Client: The target is a YebC-like protein from the leotiomyceta fungi, and I have a minibinder of 84 residues for it.

Target sequence: MKVYGADPNNNSRLAAILATAKKAGFPKASMEAAVARGQGRSATGAALENLTLEVILPPGIGIVVDIETDNKAATLPDLRHLIKVKGGTVTPTAYLFQRKGRVAFEKDERNLGEDEVLEQAIEAGAEDVETDEDGNIVVWTDPSMISAMANSLQQGLDLKVLSSDIIWDANKDTNLALNDDTEAKSLQELVNVLRENSNVQAIYTNATQGNVSDEVWAEVDVD

Starting binder: SVQRGKKRRRELVKTLKRKTTIFLSLQAYAFTKATTSSDGDERRRMIEAMRERTPIIIELVRDIGGAIAEADRAIERARARARQ

This is the structural model for those sequences.
């Protein structure tokens, strides 16, 4: 899914908006402050922090919640309260996951597959290469190598970056297959209330579908 | 899938919010200068910049709004498939 290039006209339109400001003599600092506000950063010096809440939900579902906030004193108590109300417990779960860099590249006219990309990706430090449901190439790498990976494949193979993220990838040997729809609905309820907080950036889980109906599982909105 | 469609929809909303926020910040700066600057040429430039940006943001909002509607339809199709 495109984050950077979702619509080429939209990217050029943002550039045009910024160009009107430069042409009119807007100070560089004012333009930078506007861009920072658009990215959710404070222009007044309050630091945006990346935080993680680790959660267990019955019957042992591991959850990691990525948070971005300039006011953790308000954000963390609110989220901890929501977790408790929905039956979760804030307790370490990071050991169930690995932090990974994920760089997705848009499928193009050349229709390059995993094999065509693999050699250059490995040379740039890729740990794995795969294809998603839409035919996009996904490269997994160390979190510190995300920018280098994106640049290498963009420059070397003329691939367009769809997204680049640091994610919590669940360890397969400790995945928890859910027993029934009730467990999935409990997870769904917690996920939904957490996503109502705009500071929540992503929610990861080691839960897998198991015996949950397709209809219910489809609504469990995890990353 | 429903999950993929919902993620796509969230990314579109985030993009719309980010670009709208940038636009509004620039308009606020221009408005302040247009109403307080002692330099008449600066006031005129700021008013013109506000006008020039307006049609650009309108088209952007329309396009992203359309993409959100498409994502909503894709989510509904995925839900229907999951019921089978």
């Amino acid at each position: 899914m495109k984050v950077y290039g979702a619509d080429p006209n939209n990217n050029s339109r943002l550039a045009a908006i910024l160009a009107t400001a430069k042409k009119a003599g807007f100070p560089k600092a004012s333009m930078e402050a506007a861009v920072a506000r658009g990215q959710g950063r404070s222009a007044t010096g309050a630091a945006l922090e990346n935080l993680t809440l680790e959660v267990i939900l019955p019957p042992g579902i591991g959850i990691v919640v990525d948070i971005e906030t300039d006011n953790k004193a308000a954000t963390l108590p609110d989220l901890r309260h929501l977790i408790k109300v929905k039956g979760g417990t804030v307790t370490p779960t990071a050991y169930l996951f690995q932090r990974k860099g994920r760089v997705a590249f848009e499928k193009d006219e050349r229709n390059l597959g995993e094999d065509e990309v693999l050699e250059q990706a490995i040379e740039a430090g890729a740990e794995d290469v795969e294809t998603d449901e839409d035919g996009n190439i996904v490269v997994w790498t160390d979190p510190s190598m995300i920018s280098a990976m994106a640049n290498s494949l963009q420059q070397g193979l003329d691939l367009k970056v769809l997204s680049s993220d640091i994610i919590w990838d669940a360890n397969k040997d400790t995945n928890l297959a859910l027993n029934d729809d009730t467990e999935a609905k409990s997870l769904q309820e917690l996920v939904n209330v957490l996503r109502e907080n705009s500071n929540v950036q992503a929610i990861y889980t080691n839960a897998t579908q198991g015996n949950v109906s397709d209809e219910v599982w489809a609504e469990v909105d995890v990353d | 899938s429903v999950q993929r469609g919902k993620k796509r929809r969230r990314e579109l909303v985030k993009t719309l919010k980010r670009k709208t926020t940038i636009f509004l910040s620039l308009q606020a700066y221009a408005f302040t200068k247009a109403t307080t600057s002692s330099d008449g040429d600066e006031r005129r430039r700021m008013i013109e910049a506000m006008r020039e940006r307006t049609p650009i943001i309108i088209e952007l909002v329309r396009d992203i709004g359309g993409a959100i509607a498409e994502a909503d339809r894709a989510i509904e199709r995925a839900r229907a498939r999951a019921r089978q």

Where does the binder sit?

Consultant: Its two helices cover a largely helical site, including a hydrophobic patch around target Ile17, Phe26 and Ala34, flanked by Arg13 and Arg37. The binder's basic N-terminal stretch meets the target's acidic tail, Asp214 to Asp223. Every structure and effect I describe comes from computation, not measurement.

Client: What does the first trial give, with aspartate in place of binder Lys19?

Consultant: It is predicted to improve binding and becomes the current lead. Lysine hydrogen-bonds to the backbone of target Asn10, whereas aspartate rests against target Leu14. Removing a positive charge near target Arg13 may help, though that is an inference.

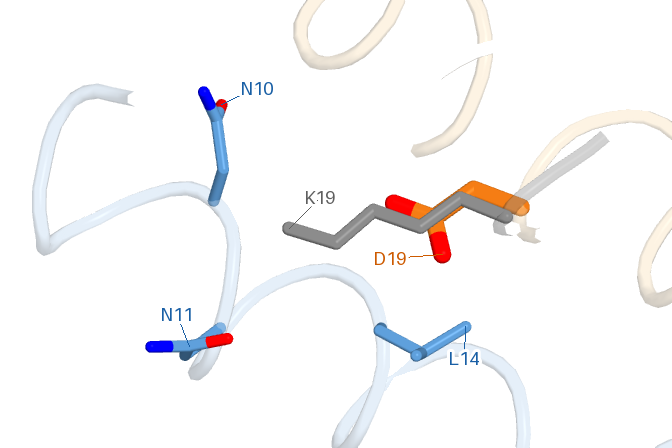
Aspartate in place of Lys19 near target Asn10 and Leu14, with the old side chain gray, the new one orange and target residues blue. Dashes in these pictures mark polar contacts in a single prediction; the discussion ignores those that don't recur across predictions.

Client: What about alanine in place of Ser25 and phenylalanine in place of Leu26?

Consultant: The modelled interaction is about as strong, so the lead stands. Alanine keeps serine's contact with target Ala34. The larger phenylalanine adds target Ile17, Leu18 and Met31 to leucine's partners, but leucine apparently fills this patch well enough.

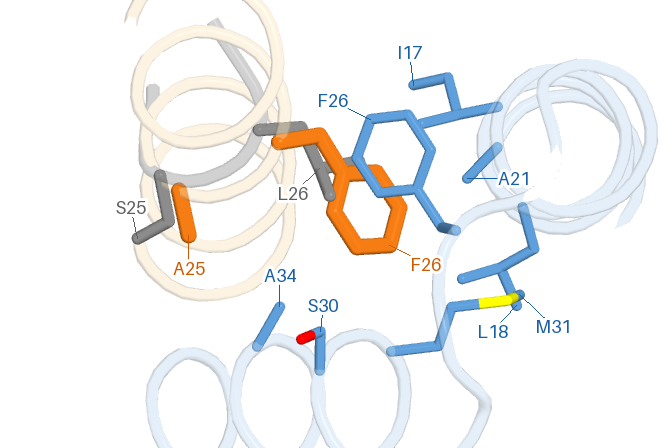
Alanine in place of Ser25 and phenylalanine in place of Leu26, with target Ile17, Phe26, Met31 and Ala34.

Client: And lysine in place of Ser1, with arginine in place of Ala82?

Consultant: That pair underperforms in silico and is dropped. Position 1 loses its faint contact with target Glu133, and Arg82 leans on target Ala218, which binder Gln3 no longer reaches. Either change could be responsible.

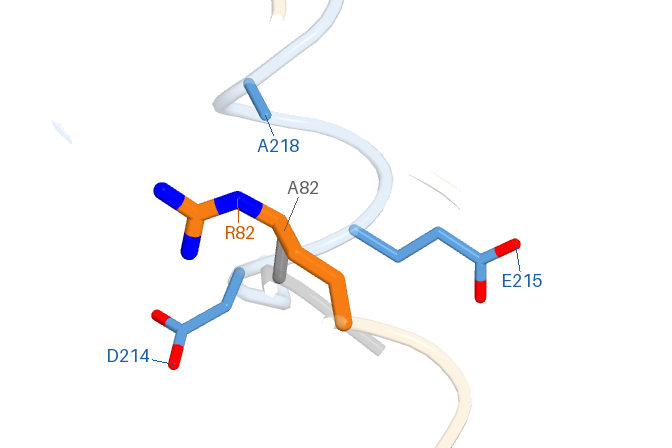
Arginine in place of Ala82, with target Asp214, Glu215 and Ala218.

Client: How does lysine in place of Val2 fare?

Consultant: It is predicted to impair binding, so valine stays. Lysine retains the contact with target Ala218 and adds a salt bridge to Asp214, but binder Gln3 again loses its hold on Ala218. The new charge pair may not repay the disturbance next door.

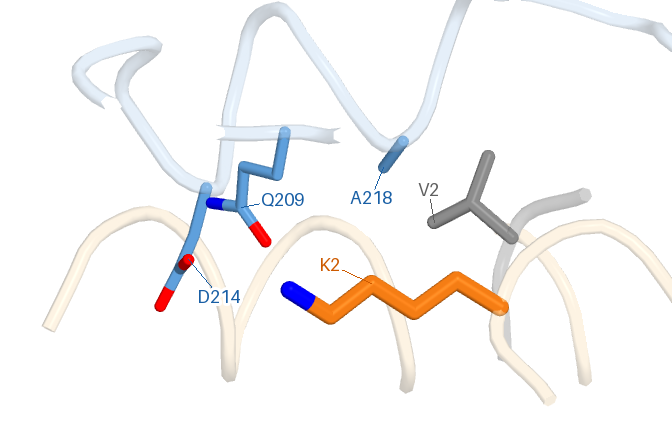
Lysine in place of Val2 near target Asp214 and Ala218, with the old binder laid onto the new pose.

Client: Suppose we have arginine in place of Lys7 and leucine in place of Arg10?

Consultant: The modelled interaction gets far weaker, and both are discarded. In the lead, Lys7 only grazes target Asp223, while Arg10 forms a salt bridge with target Asp221 despite lying against target Arg195. Losing that bridge is a plausible cause, but the variant cannot be placed reliably enough to read its contacts.

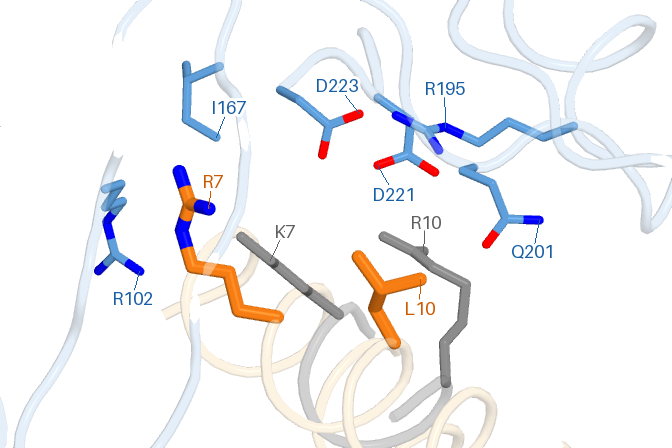
Arginine in place of Lys7 and leucine in place of Arg10, with target Arg195, Asp221 and Asp223.

Client: What comes of isoleucine in place of Val2 and glutamine in place of Ala49?

Consultant: Predicted binding is essentially unchanged, and neither is kept. Isoleucine reaches target Glu219 as well as Ala218, and glutamine settles against target Thr20 and Ala24, which alanine only skims. Binder Ile22 and Ile56 lose some hydrophobic contact, perhaps offsetting those gains.

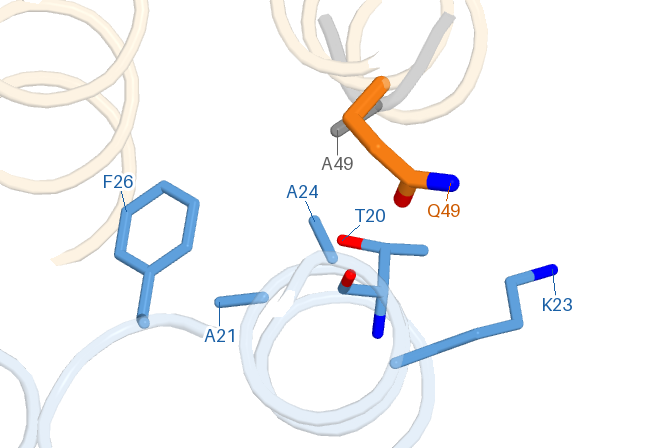
Glutamine in place of Ala49, with target Thr20, Ala24 and Phe26.

Client: And glutamate in place of Asp63, on the second helix?

Consultant: It ties with the current lead in silico and is not adopted here. Both acids form a salt bridge with target Arg13. The longer glutamate also lies along that side chain, without evident benefit.

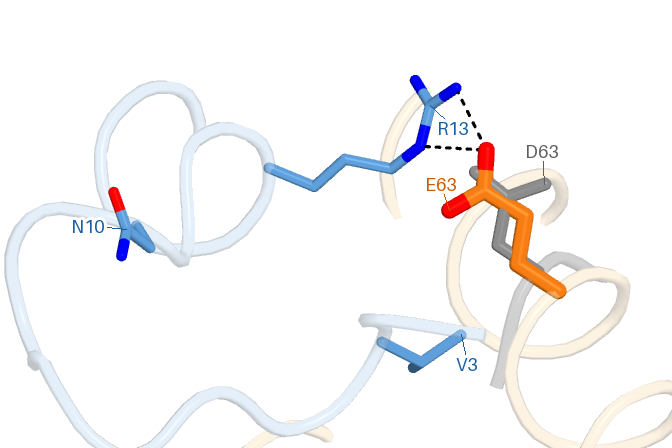
Glutamate in place of Asp63, with target Val3, Asn10 and Arg13.

Client: What if that change comes with glutamine in place of Glu52?

Consultant: The prediction stays level, so the lead is unchanged. Glu63 behaves as before. Gln52 gives up a salt bridge to target Lys23 and most of its contact with Thr20, suggesting that neither is essential.

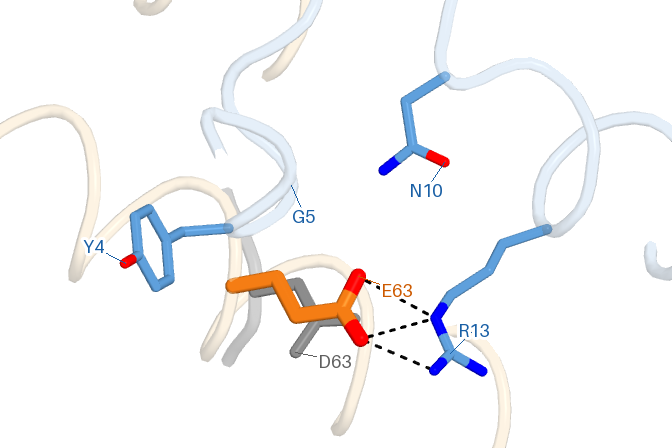
Glutamate in place of Asp63, with target Tyr4, Asn10 and Arg13.

Client: How about leucine in place of Arg18?

Consultant: It makes no clear difference to modelled binding, and arginine remains. Leucine loses a hydrogen bond to the backbone of target Lys2, keeps contact with Gly38 and Gln39, and adds Gly5 and Ala6. A charge seems optional here.

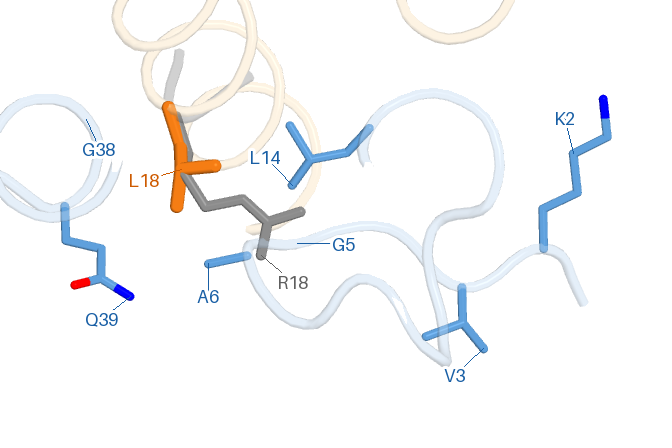
Leucine in place of Arg18, with target Gly5, Ala6, Gly38 and Gln39.

Client: The next trial has threonine in place of Lys6, isoleucine in place of Leu12 and arginine in place of Glu59. What happens?

Consultant: The trio underperforms in silico and is set aside. Threonine hydrogen-bonds to target Asp221 but forfeits lysine's salt bridge with Glu219. Arg59 loses glutamate's contact with target Arg13, possibly through charge repulsion. Position 12 has no stable target contact either way, and the separate effects cannot be untangled.

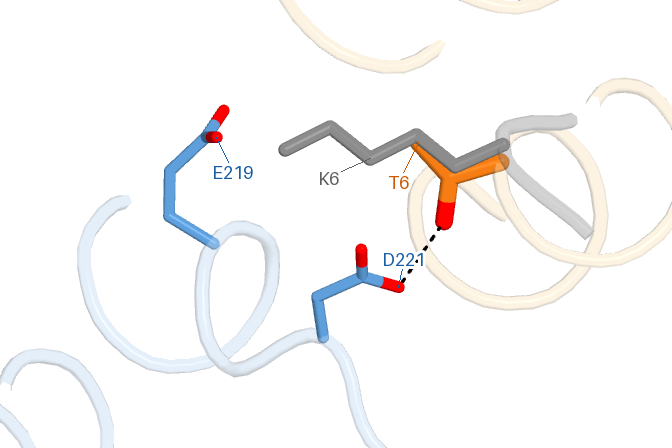
Threonine in place of Lys6, with target Glu219 and Asp221.

Client: And methionine in place of Lys6, with glutamate in place of Asp63?

Consultant: Computed binding holds steady, so the lead stays. Methionine touches target Asp221 without bridging to Glu219, and Glu63 pairs with target Arg13. Losing the Lys6 bridge is therefore unlikely to explain the previous trial by itself.

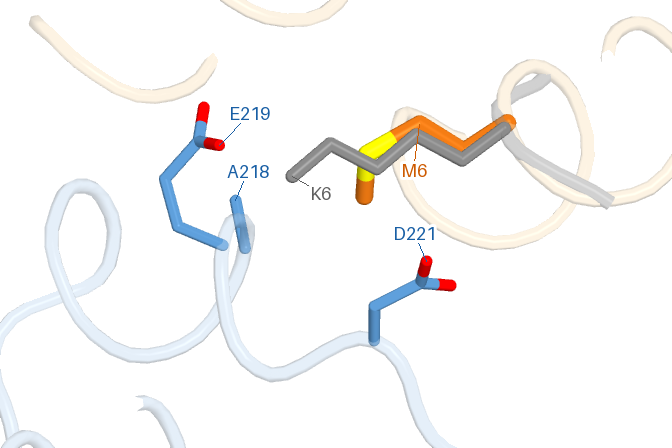
Methionine in place of Lys6, with target Ala218, Glu219 and Asp221.

Client: What about arginine in place of Gln3 and aspartate in place of Ser25?

Consultant: The modelled interaction gets stronger, and both join the current lead. Arginine keeps glutamine's hydrogen bonds to the backbone of target Trp217 and Val220, and now nestles against those residues instead of Ala218. Aspartate stays beside target Ala34 and gains a salt bridge with Arg37. Each charge complements its surroundings, so either or both may contribute.

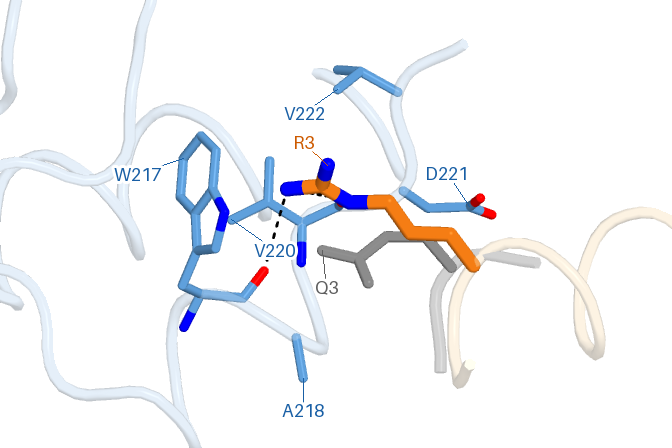
Arginine in place of Gln3, with target Trp217, Ala218 and Val220.

Client: How do tryptophan in place of Arg10 and arginine in place of Ala82 compare with that lead?

Consultant: They are predicted to impair binding severely, and neither is retained. The pose is too uncertain to assign new contacts. Ala82 only brushes the target's tail, whereas Arg10 bridges to target Asp221, which tryptophan cannot do. Both large setbacks remove Arg10, which implicates it, although it never changes alone.

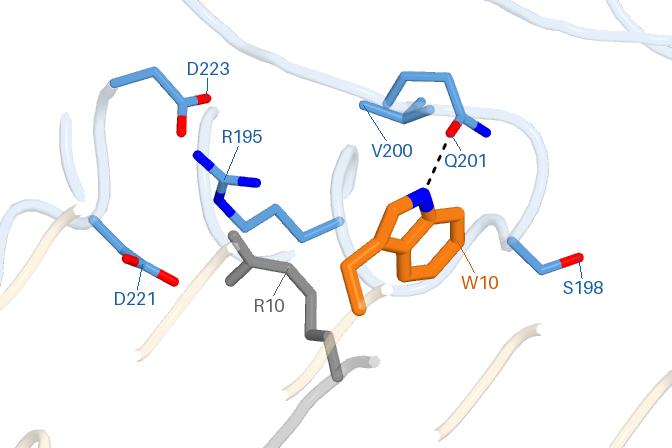
Tryptophan in place of Arg10, with target Arg195, Asp221 and Asp223.

Client: What follows from isoleucine in place of Thr21, alanine in place of Val61 and leucine in place of Ala82?

Consultant: They perform on a par with the lead in silico and are not carried forward. Isoleucine meets target Arg37 and Gly38 just as threonine does, and position 61 has no lasting target contact. Leucine sits more fully against target Asp214 and Glu215, while binder Arg79 loses some contact with Glu219.

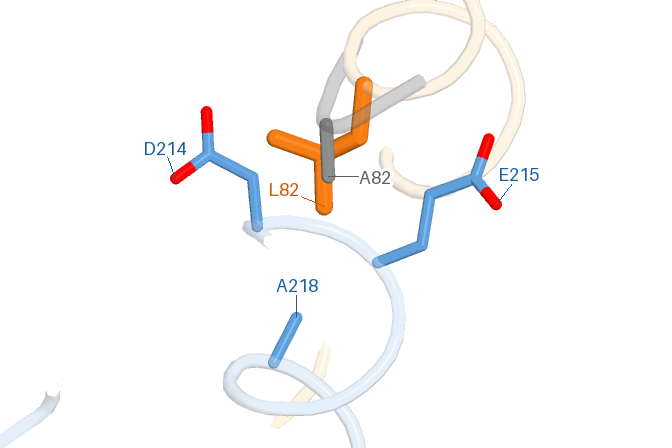
Leucine in place of Ala82, with target Asp214, Glu215 and Ala218.

Client: And leucine in place of Ile22, with proline in place of Asp25?

Consultant: The modelled interaction gets weaker, so both are rejected. Leucine still touches target Ala34 and Val35 but misses Leu14 and Gly38. Proline loses both the contact with target Ala34 and the bridge to Arg37, and it may also distort the helix. Either change could account for the decline.

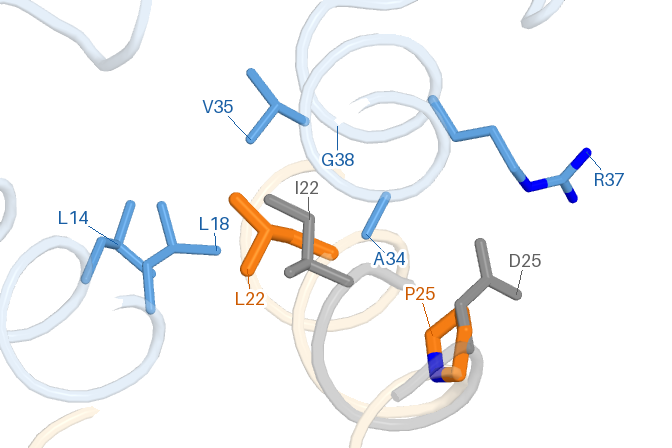
Leucine in place of Ile22 and proline in place of Asp25, with target Leu14, Ala34, Val35 and Arg37.

Client: What about methionine in place of Arg53, glutamate in place of Asp63 and leucine in place of Ala82?

Consultant: This set outperforms the current lead in silico by a wide margin and replaces it. Methionine gives up arginine's hydrogen bond to target Thr20 but still lies against Ile17 and Thr20. Glu63 runs along target Arg13, keeping the salt bridge, and Leu82 covers target Asp214 and Glu215. Elsewhere, binder Leu26 gains target Met31 and Ala34, and binder Ile57 reaches Ile17.

Since Glu63 and Leu82 appear in neutral trials, one inference is that an uncharged residue at 53 better suits the hydrophobic patch. No trial isolates it, however, and the gain may need the combination.

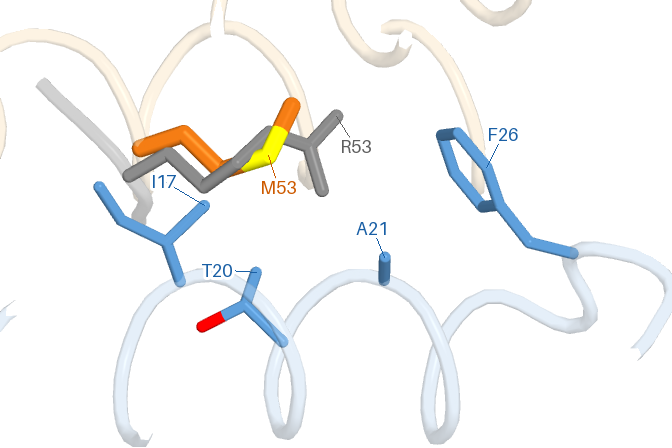
Methionine in place of Arg53, with target Ile17, Thr20, Ala21 and Phe26.

Client: Which design is best overall?

Consultant: That one, which is predicted to bind far better than the start and has a confidently modelled interface. Its new residues are Arg3, Asp19, Asp25, Met53, Glu63 and Leu82.

Final binder: SVRRGKKRRRELVKTLKRDTTIFLDLQAYAFTKATTSSDGDERRRMIEAMREMTPIIIELVREIGGAIAEADRAIERARARLRQ

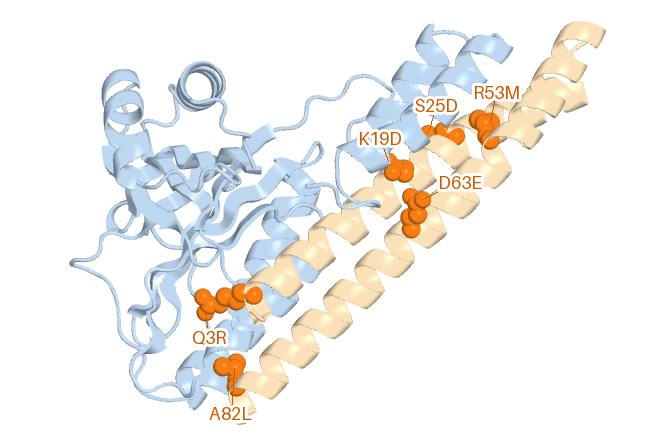
The whole final complex, with the target pale blue, the binder pale orange and side chains that differ from the start as orange spheres.

Client: So what does this target want from a binder?

Consultant: The predictions favor basic residues early in the first helix: Arg3 at the backbone of the target's tail, Arg4 at target Glu133 and Asp134, and, apparently most important, Arg10 at target Asp221. Over the hydrophobic patch they favor binder Ile22, Leu26, Tyr29, Met53 and Ile56, with nonpolar or aromatic side chains. Around it they favor acids: binder Asp19 near target Leu14, Asp25 facing target Arg37, and an acid at 63 facing target Arg13. Several of these preferences rest on combined changes or on contacts alone.

The predictions argue against lysine at binder position 2 and, from combined changes, against replacing Arg10, putting arginine at 59 or 82, or pairing leucine at 22 with proline at 25. Extra bulk or an extra salt bridge does not by itself ensure stronger predicted binding.